Client: Which surface does this minibinder cover? The target is the putative N-acetyltransferase YjcF from Pseudomonadota.

Target sequence: MSAPFTVSLVCWHDGEPLLRAIREAVFIREQNVPAELEWDGKDDACRHALALSLNGDAIGCGRMQPNGHIGRVAVLPQWRKQKVGTAIIEALLDEARSRGYKQVDVDAQIHAIPFYQNFGFVEHGKEFLDAGMPHKKMKLKLLPR

Starting binder: QNSRYDDPEYLLSALLEWMRRQGYSEEEVRELERKLREKAESDEELKREIRRAVIEDFDFFSR

Modelled complex:
Amino acid sequence: MSAPFTVSLVCWHDGEPLLRAIREAVFIREQNVPAELEWDGKDDACRHALALSLNGDAIGCGRMQPNGHIGRVAVLPQWRKQKVGTAIIEALLDEARSRGYKQVDVDAQIHAIPFYQNFGFVEHGKEFLDAGMPHKKMKLKLLPR
Amino acid sequence: QNSRYDDPEYLLSALLEWMRRQGYSEEEVRELERKLREKAESDEELKREIRRAVIEDFDFFSR
Repeated sequence: MSAPFTVSLVCWHDGEPLLRAIREAVFIREQNVPAELEWDGKDDACRHALALSLNGDAIGCGRMQPNGHIGRVAVLPQWRKQKVGTAIIEALLDEARSRGYKQVDVDAQIHAIPFYQNFGFVEHGKEFLDAGMPHKKMKLKLLPR
Repeated sequence: QNSRYDDPEYLLSALLEWMRRQGYSEEEVRELERKLREKAESDEELKREIRRAVIEDFDFFSR
């Protein structure tokens, strides 16, 4: 047990209070995303990664839609620099593989492209704005079993 | 790979602009840039240092 946190997959119903708290803190308050853009009505249908400290505090999250779109990846400021975001992506990729997904995708902020490249994601399409920040679509083909 | 997303200058500019938007001071932004460039003697090394910083120093998020 080398990591001071764990990551697990939860459904929206089980994780909603904790997932909401993380996303409100990071996207709405820190990044100034309008609430109506953050809460898009898709969470019930998604698989959610929830990162918890060993004390049970919620520290990070991620979301995977049924079509393999990964987003809403967030880590609370005091837990950054500890590879929580990496663990979240790994957990979502493991879940996607176990469910037989052939591909996943992300909308990456430009500065984060190297992080996703390290997992094997490849950029495609044109740049676009989301909440005022430039983004790039990236996809990862998952190996057949 | 000759895409702009393999160009460390483009990626670094995006990281520094992201830092400014998050409220980092200009001193913090300049210090990170200096630190990353000190460690790198090539474009490939600079890209590697940018990736390390994103993963280890900032632990990004994605909407």

Consultant: Two binder helices rest against the target helix spanning I110 to N118, while the binder's tail reaches across to the loops around target R72 and R80. All structures and binding effects here are computed predictions, not laboratory measurements.

Client: The first design is Q22→R + I55→V + R63→V. Helical Q22 grazes target E30 and Q31, and I55 touches target F115. Tail residue R63 forms salt bridges with target E38 and D130. How would engagement change?

Consultant: Predicted engagement is essentially unchanged, so the start remains the reference. V63 loses those bridges, V55 still touches target F115, and R22 pairs with target E30. The gain may offset the losses.

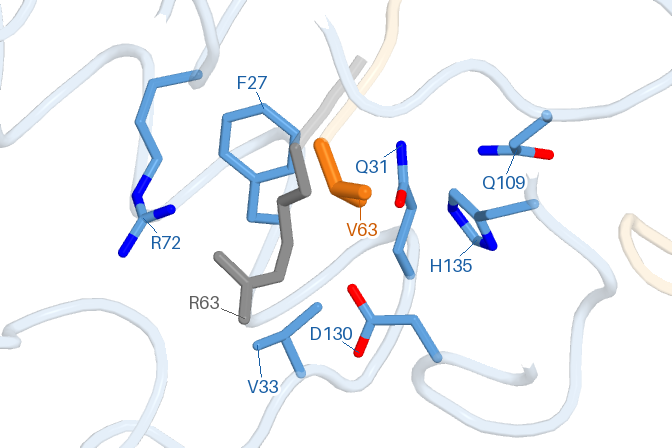
R63→V, with the old side chain gray, the new one orange, and target residues including F27, R72 and D130 blue. These views use one predicted model apiece and draw its polar contacts as dashes; the discussion ignores those that don't recur across predictions.

Client: Suppose someone swaps in L15→F + W18→Q + D57→F. In the first helix, L15 and W18 lie against target H111, while D57 in the third brushes target K81. Is that an upgrade?

Consultant: No, a large predicted downgrade. The binder can no longer be placed reliably, so contacts cannot explain it. Disturbed packing around target H111 is one possibility.

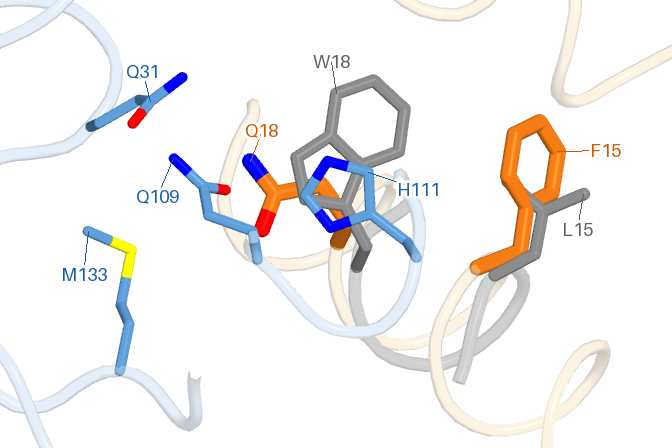
W18→Q + L15→F, with target Q109, H111 and M133.

Client: Is binding impaired by D57→Y + F60→Y + R63→E? Tail residue F60 sits against target V73, F115 and Y116, D57 near target K81, and R63 against target R72.

Consultant: No, it is predicted to be preserved, and the reference stays. Y57 meets target K81, Y60 shifts to target V75 and R80, and E63 forms a salt bridge with target R72. That charge pairing may compensate for hydrogen bonds lost at binder S62.

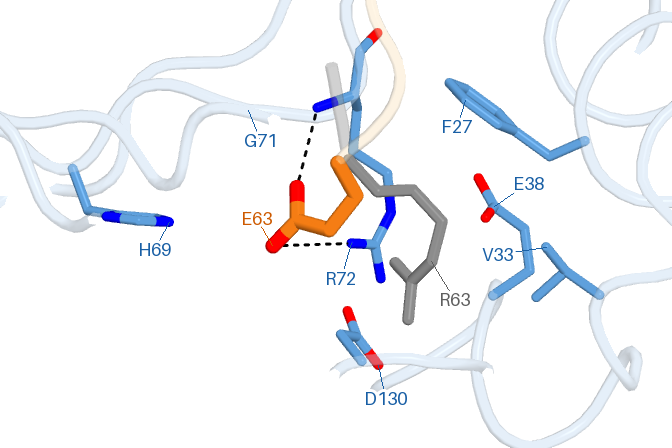
R63→E, with target E38, R72 and D130.

Client: Tail residue F61 leans on target V26 and R80. Is F61→Q a stronger binder than the reference, or a weaker one?

Consultant: A stronger one in the prediction, and it becomes the reference. Q61 hydrogen-bonds to the backbone of target V75, which a phenyl ring cannot do, so this spot probably suits a polar group. Binder W18 also gains contact with target M133.

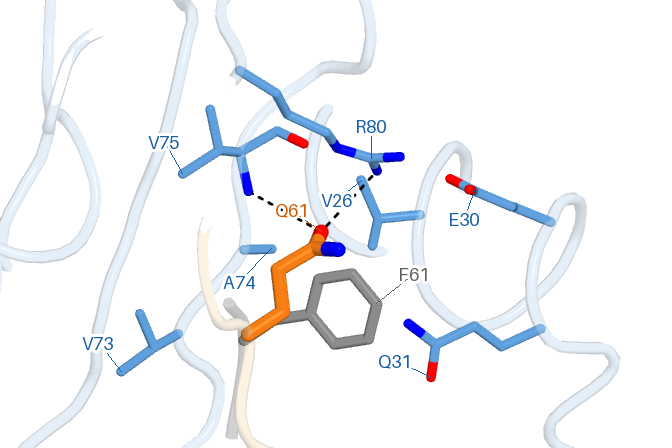
F61→Q, with target V26, V75 and R80.

Client: What is the expected effect of R51→N + S62→E? In the third helix, R51 touches target P114, F115 and N118. In the tail, S62 bonds backbone to backbone with target R72 and V73.

Consultant: It is expected to enhance binding, and both substitutions carry forward. N51 hydrogen-bonds to the backbone of target F115. E62 keeps the backbone pairing, contacts target A108, and hydrogen-bonds to target Y116 and the Q109 backbone. These new bonds plausibly help, though this design cannot divide the credit.

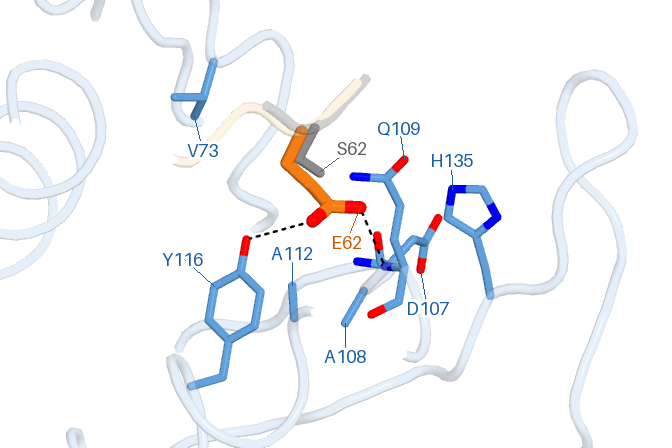
S62→E, with target A108, Q109 and Y116.

Client: F58, ending the third helix, only skims target R80. How should F58→P rank against the reference?

Consultant: Far below it in predicted binding. P58 makes no lasting contact, binder E56 loses its salt bridge to target K83, and binder D59 loses a bond to target K81. Proline restricts the backbone and lacks an amide hydrogen, so it may distort the turn into the tail.

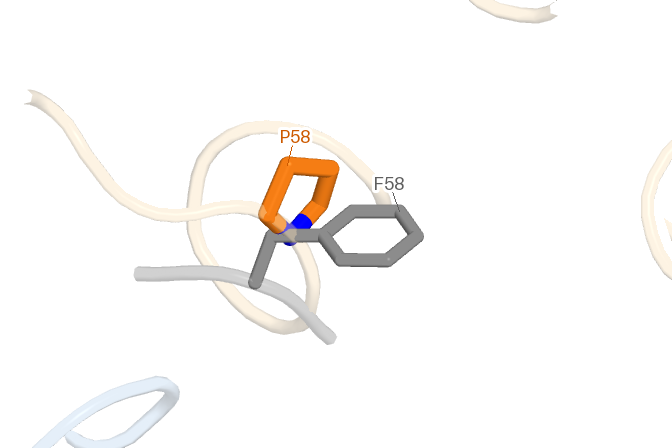
F58→P, with no target residue near enough to draw.

Client: L11, in the first helix, touches target I110 and P114. How would L11→V change engagement?

Consultant: Modelled engagement is about the same, so leucine stays. V11 touches target H111 and P114, suggesting that a smaller hydrophobic side chain can serve here too.

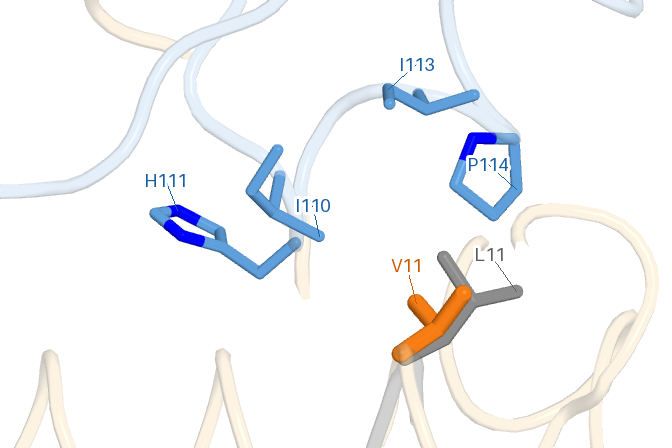
L11→V, with target I110, H111 and P114.

Client: Would R4→W + K47→R be an upgrade? Loop residue R4 forms a salt bridge with target E127. K47, in the third helix, touches target P114 and hydrogen-bonds to target Q117.

Consultant: No, a steep predicted downgrade. R47 keeps both contacts, while W4 finds no stable partner. The lost charge pair is a likely cause, but the substitutions are not separated, and tail contacts shift too.

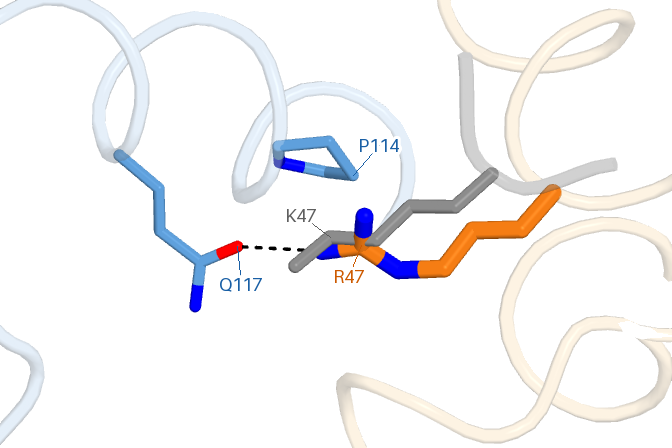
K47→R, with target P114 and Q117.

Client: Is binding impaired by A14→H + D59→Y? Helical A14 faces target I110 and H111. Tail residue D59 hydrogen-bonds along the target backbone from K81 to G85.

Consultant: Yes, predicted binding is impaired. H14 touches target I110 and P134, but Y59 has no steady contact. Aspartate's compact carboxylate probably suits the backbone amides there in a way that a bulky ring cannot.

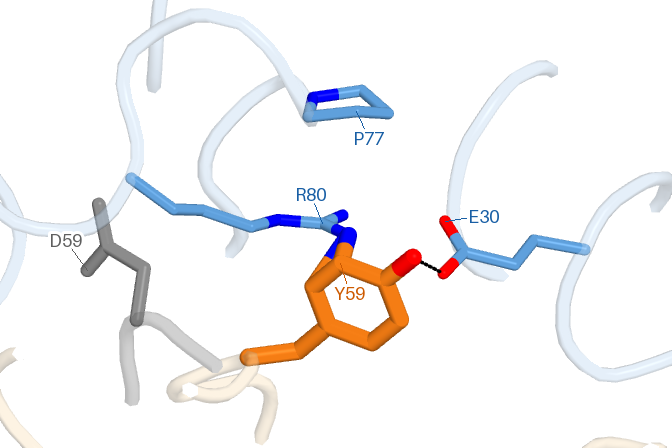
D59→Y, with the old binder laid onto the new pose, beside target E30, P77 and R80.

Client: Is Y5→R + N51→H + I55→F stronger or weaker than the reference? Loop residue Y5 lies against target I110, I113 and K136 and hydrogen-bonds to target E127. N51 and I55 both contact target F115.

Consultant: Much weaker, as modelled. R5 gains salt bridges to target E123 and E127 but sits near the positive target K136. Both H51 and F55 lose contact with target F115. The new charge pairs apparently cannot make up for the lost fit.

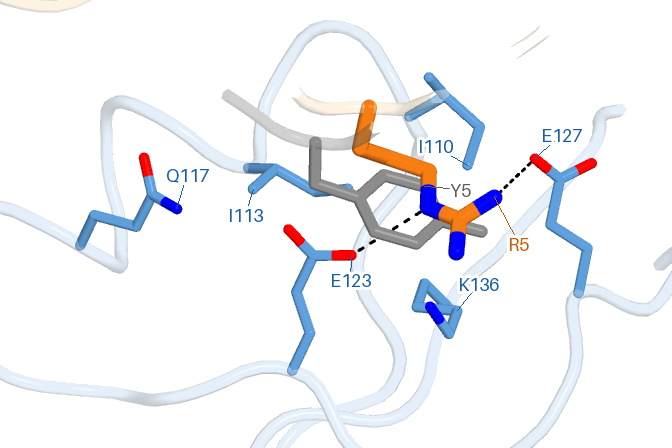
Y5→R, with target E123, E127 and K136.

Client: What should I expect from N51→F + F60→D + R63→Y? N51 bonds to the backbone of target F115, F60 nestles among target V73, I89, A112, F115 and Y116, and R63 pairs with target E38 and D130.

Consultant: Expect greatly diminished binding. F51 loses the hydrogen bond, D60 touches only target F115, and Y63 trades salt bridges for bonds to the target backbone at L37 and E38. Placing a charge in a hydrophobic pocket is probably part of the cost.

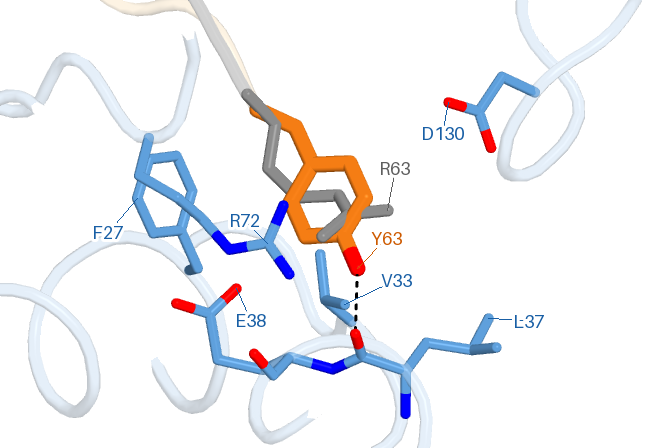
R63→Y, with target L37, E38 and D130.

Client: How should the reversal E62→S rank? E62 reaches target A108, Q109 and Y116.

Consultant: Below the reference in predicted binding. S62 keeps the backbone pairing with target R72 and V73 but loses those further contacts. This isolates position 62 and supports a contribution from glutamate, probably through its reach and hydrogen bonding.

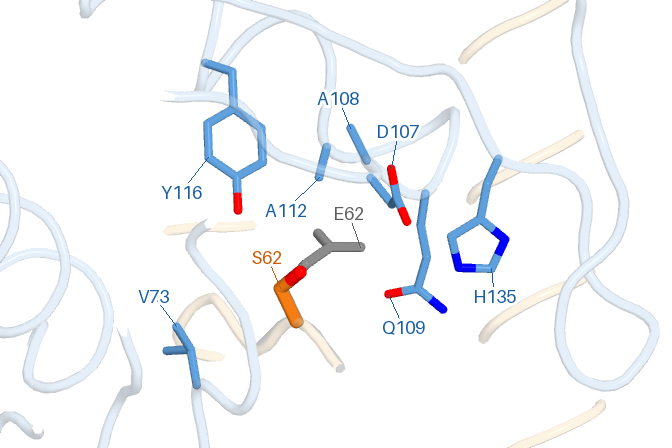
E62→S, with target A108, Q109 and Y116.

Client: How would F58→I + E62→M + R63→K change engagement? F58 grazes target R80, E62 bonds to target Q109 and Y116, and R63 bridges target E38 and D130.

Consultant: It sharply weakens predicted engagement. I58 stays peripheral. M62 lies against target I70, V73, V106 and Y116 without glutamate's side-chain hydrogen bonds, and K63 loses both bridges despite its positive charge. Either polar loss could matter.

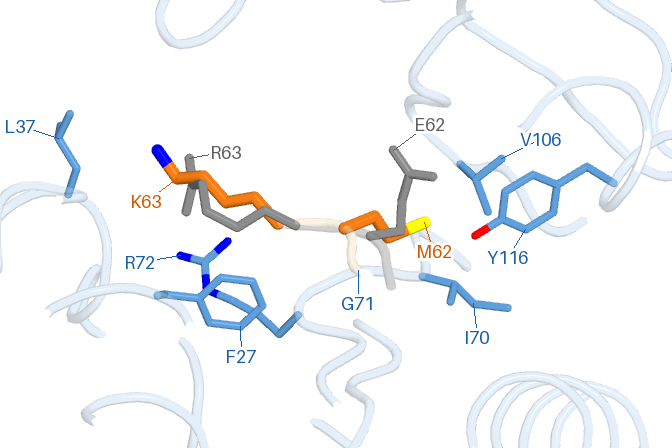
E62→M + R63→K, with target I70, R72, V106 and Y116.

Client: Suppose the design has Y5→W + E62→L. Y5 hydrogen-bonds to target E127, and E62 to target Q109 and Y116. Is that an upgrade?

Consultant: No, a major downgrade in computed binding. W5 keeps tyrosine's packing partners, and L62 settles against target I70, V106 and Y116, but those hydrogen bonds disappear. Hydrophobic contact seems a poor replacement at one or both sites.

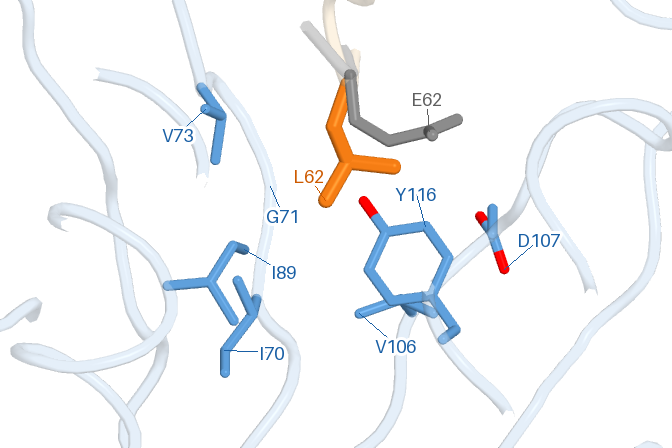
E62→L, with target I70, V106 and Y116.

Client: Does E62→M + R63→L impair binding? These tail neighbours hold target Q109 and Y116, and target E38 and D130, respectively.

Consultant: Yes, severely, according to the prediction. M62 touches target I70 and V106, and L63 touches target F27 and V33. Both lose their backbone pairing and polar side-chain contacts, which probably loosens the tail.

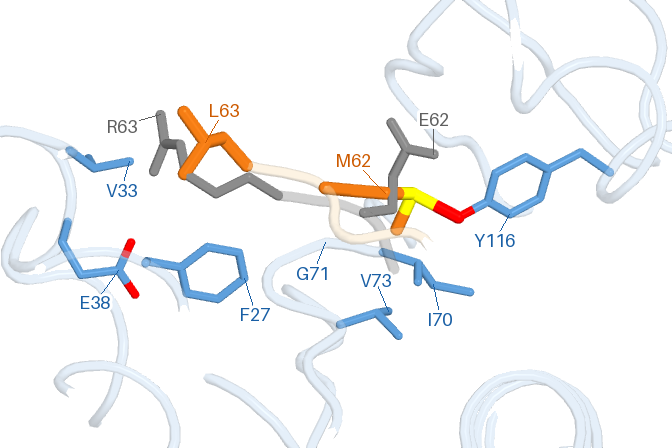
E62→M + R63→L, with target F27, V33, I70 and Y116.

Client: Is L15→S + D59→N + F60→M a stronger or weaker binder? L15 touches target H111, D59 grips the target backbone around K83, and F60 occupies the pocket by target I89.

Consultant: It is predicted to be far weaker. No dependable bound arrangement emerges, so there are no new contacts to interpret. Reduced helix packing and the missing charge at binder position 59 might both contribute.

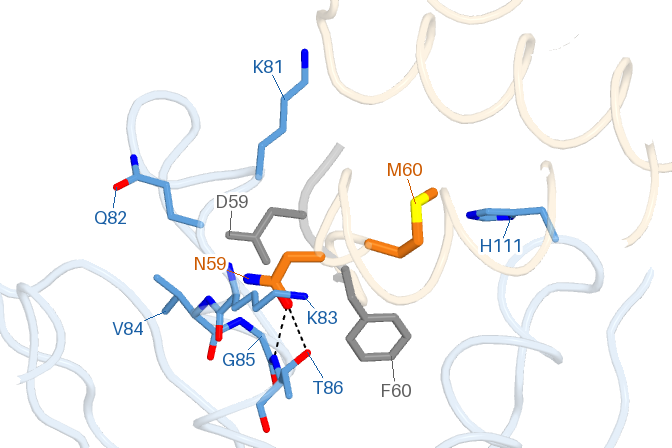
D59→N + F60→M, with target K81, K83, V84 and G85.

Client: What is the expected effect of D59→E + E62→Y + R63→M? D59 bonds to target K81 through G85, E62 to target Q109 and Y116, and R63 to target E38 and D130.

Consultant: Binding is expected to fall steeply. E59 retains backbone bonds only to target V84 and G85, while Y62 and M63 make just glancing contact. Several tail anchors appear to weaken together.

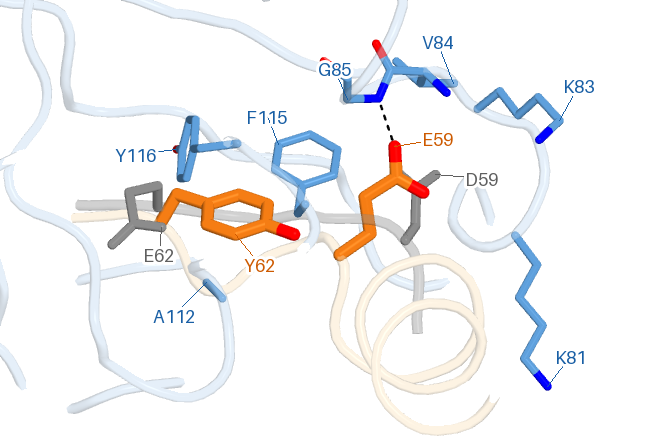
E62→Y + D59→E, with target V84, G85 and Y116.

Client: How should R21→F + D57→E + F60→L rank? R21, in the first helix, touches target M133 and bonds to the backbone of target G132. D57 brushes target K81, and F60 sits among target V73, I89 and F115.

Consultant: Above the reference in predicted binding, so all three carry forward. F21 rests on target G132 and M133, E57 forms a salt bridge with target K81, and L60 keeps the pocket occupied. Glutamate's extra reach may help, but no substitution can be credited alone.

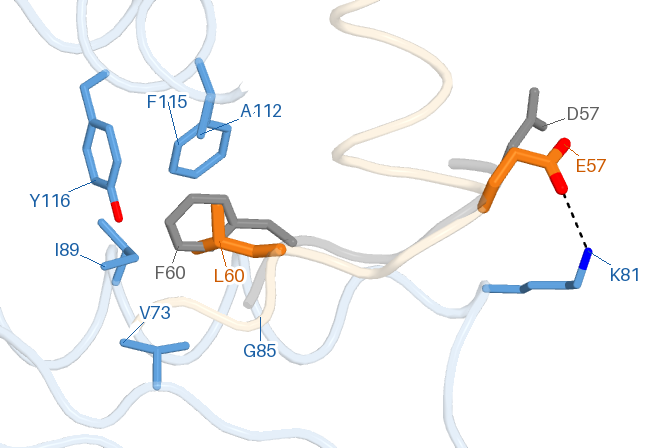
F60→L + D57→E, with target V73, K81, I89 and F115.

Client: Which design is best overall?

Consultant: The one carrying R21→F + N51 in place of R51, together with D57→E + F60→L + F61→Q + S62→E. Its predicted binding is far better than the start's, and its interface is modelled with confidence.

Final sequence: QNSRYDDPEYLLSALLEWMRFQGYSEEEVRELERKLREKAESDEELKREINRAVIEEFDLQER

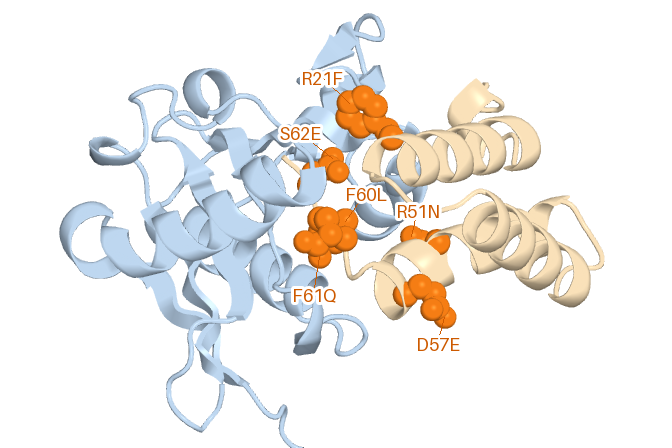
The final complex, with the target pale blue, the binder pale orange, and side chains that differ from the start as orange spheres.

Client: What does this target want from a binder?

Consultant: The predictions favor a tail that hydrogen-bonds to the target backbone: aspartate at 59 for the stretch around target K83, glutamine at 61 for target V75, and glutamate at 62 for target Q109. Binder position 60 suits leucine or phenylalanine in the hydrophobic pocket. Arginine at 63 pairs with target E38 and D130, although some combinations do as well without it.

Elsewhere, they favor hydrophobic binder residues at 11, 15, 18 and 55 along the target surface from I110 to F115, with binder R4 and Y5 beside target E127. Binder F21, N51 and E57 fit well, though their separate contributions are unknown. They argue against proline at binder position 58 and, on the evidence of combined substitutions, against bulk at 59, charge at 60, and hydrophobic side chains at 62.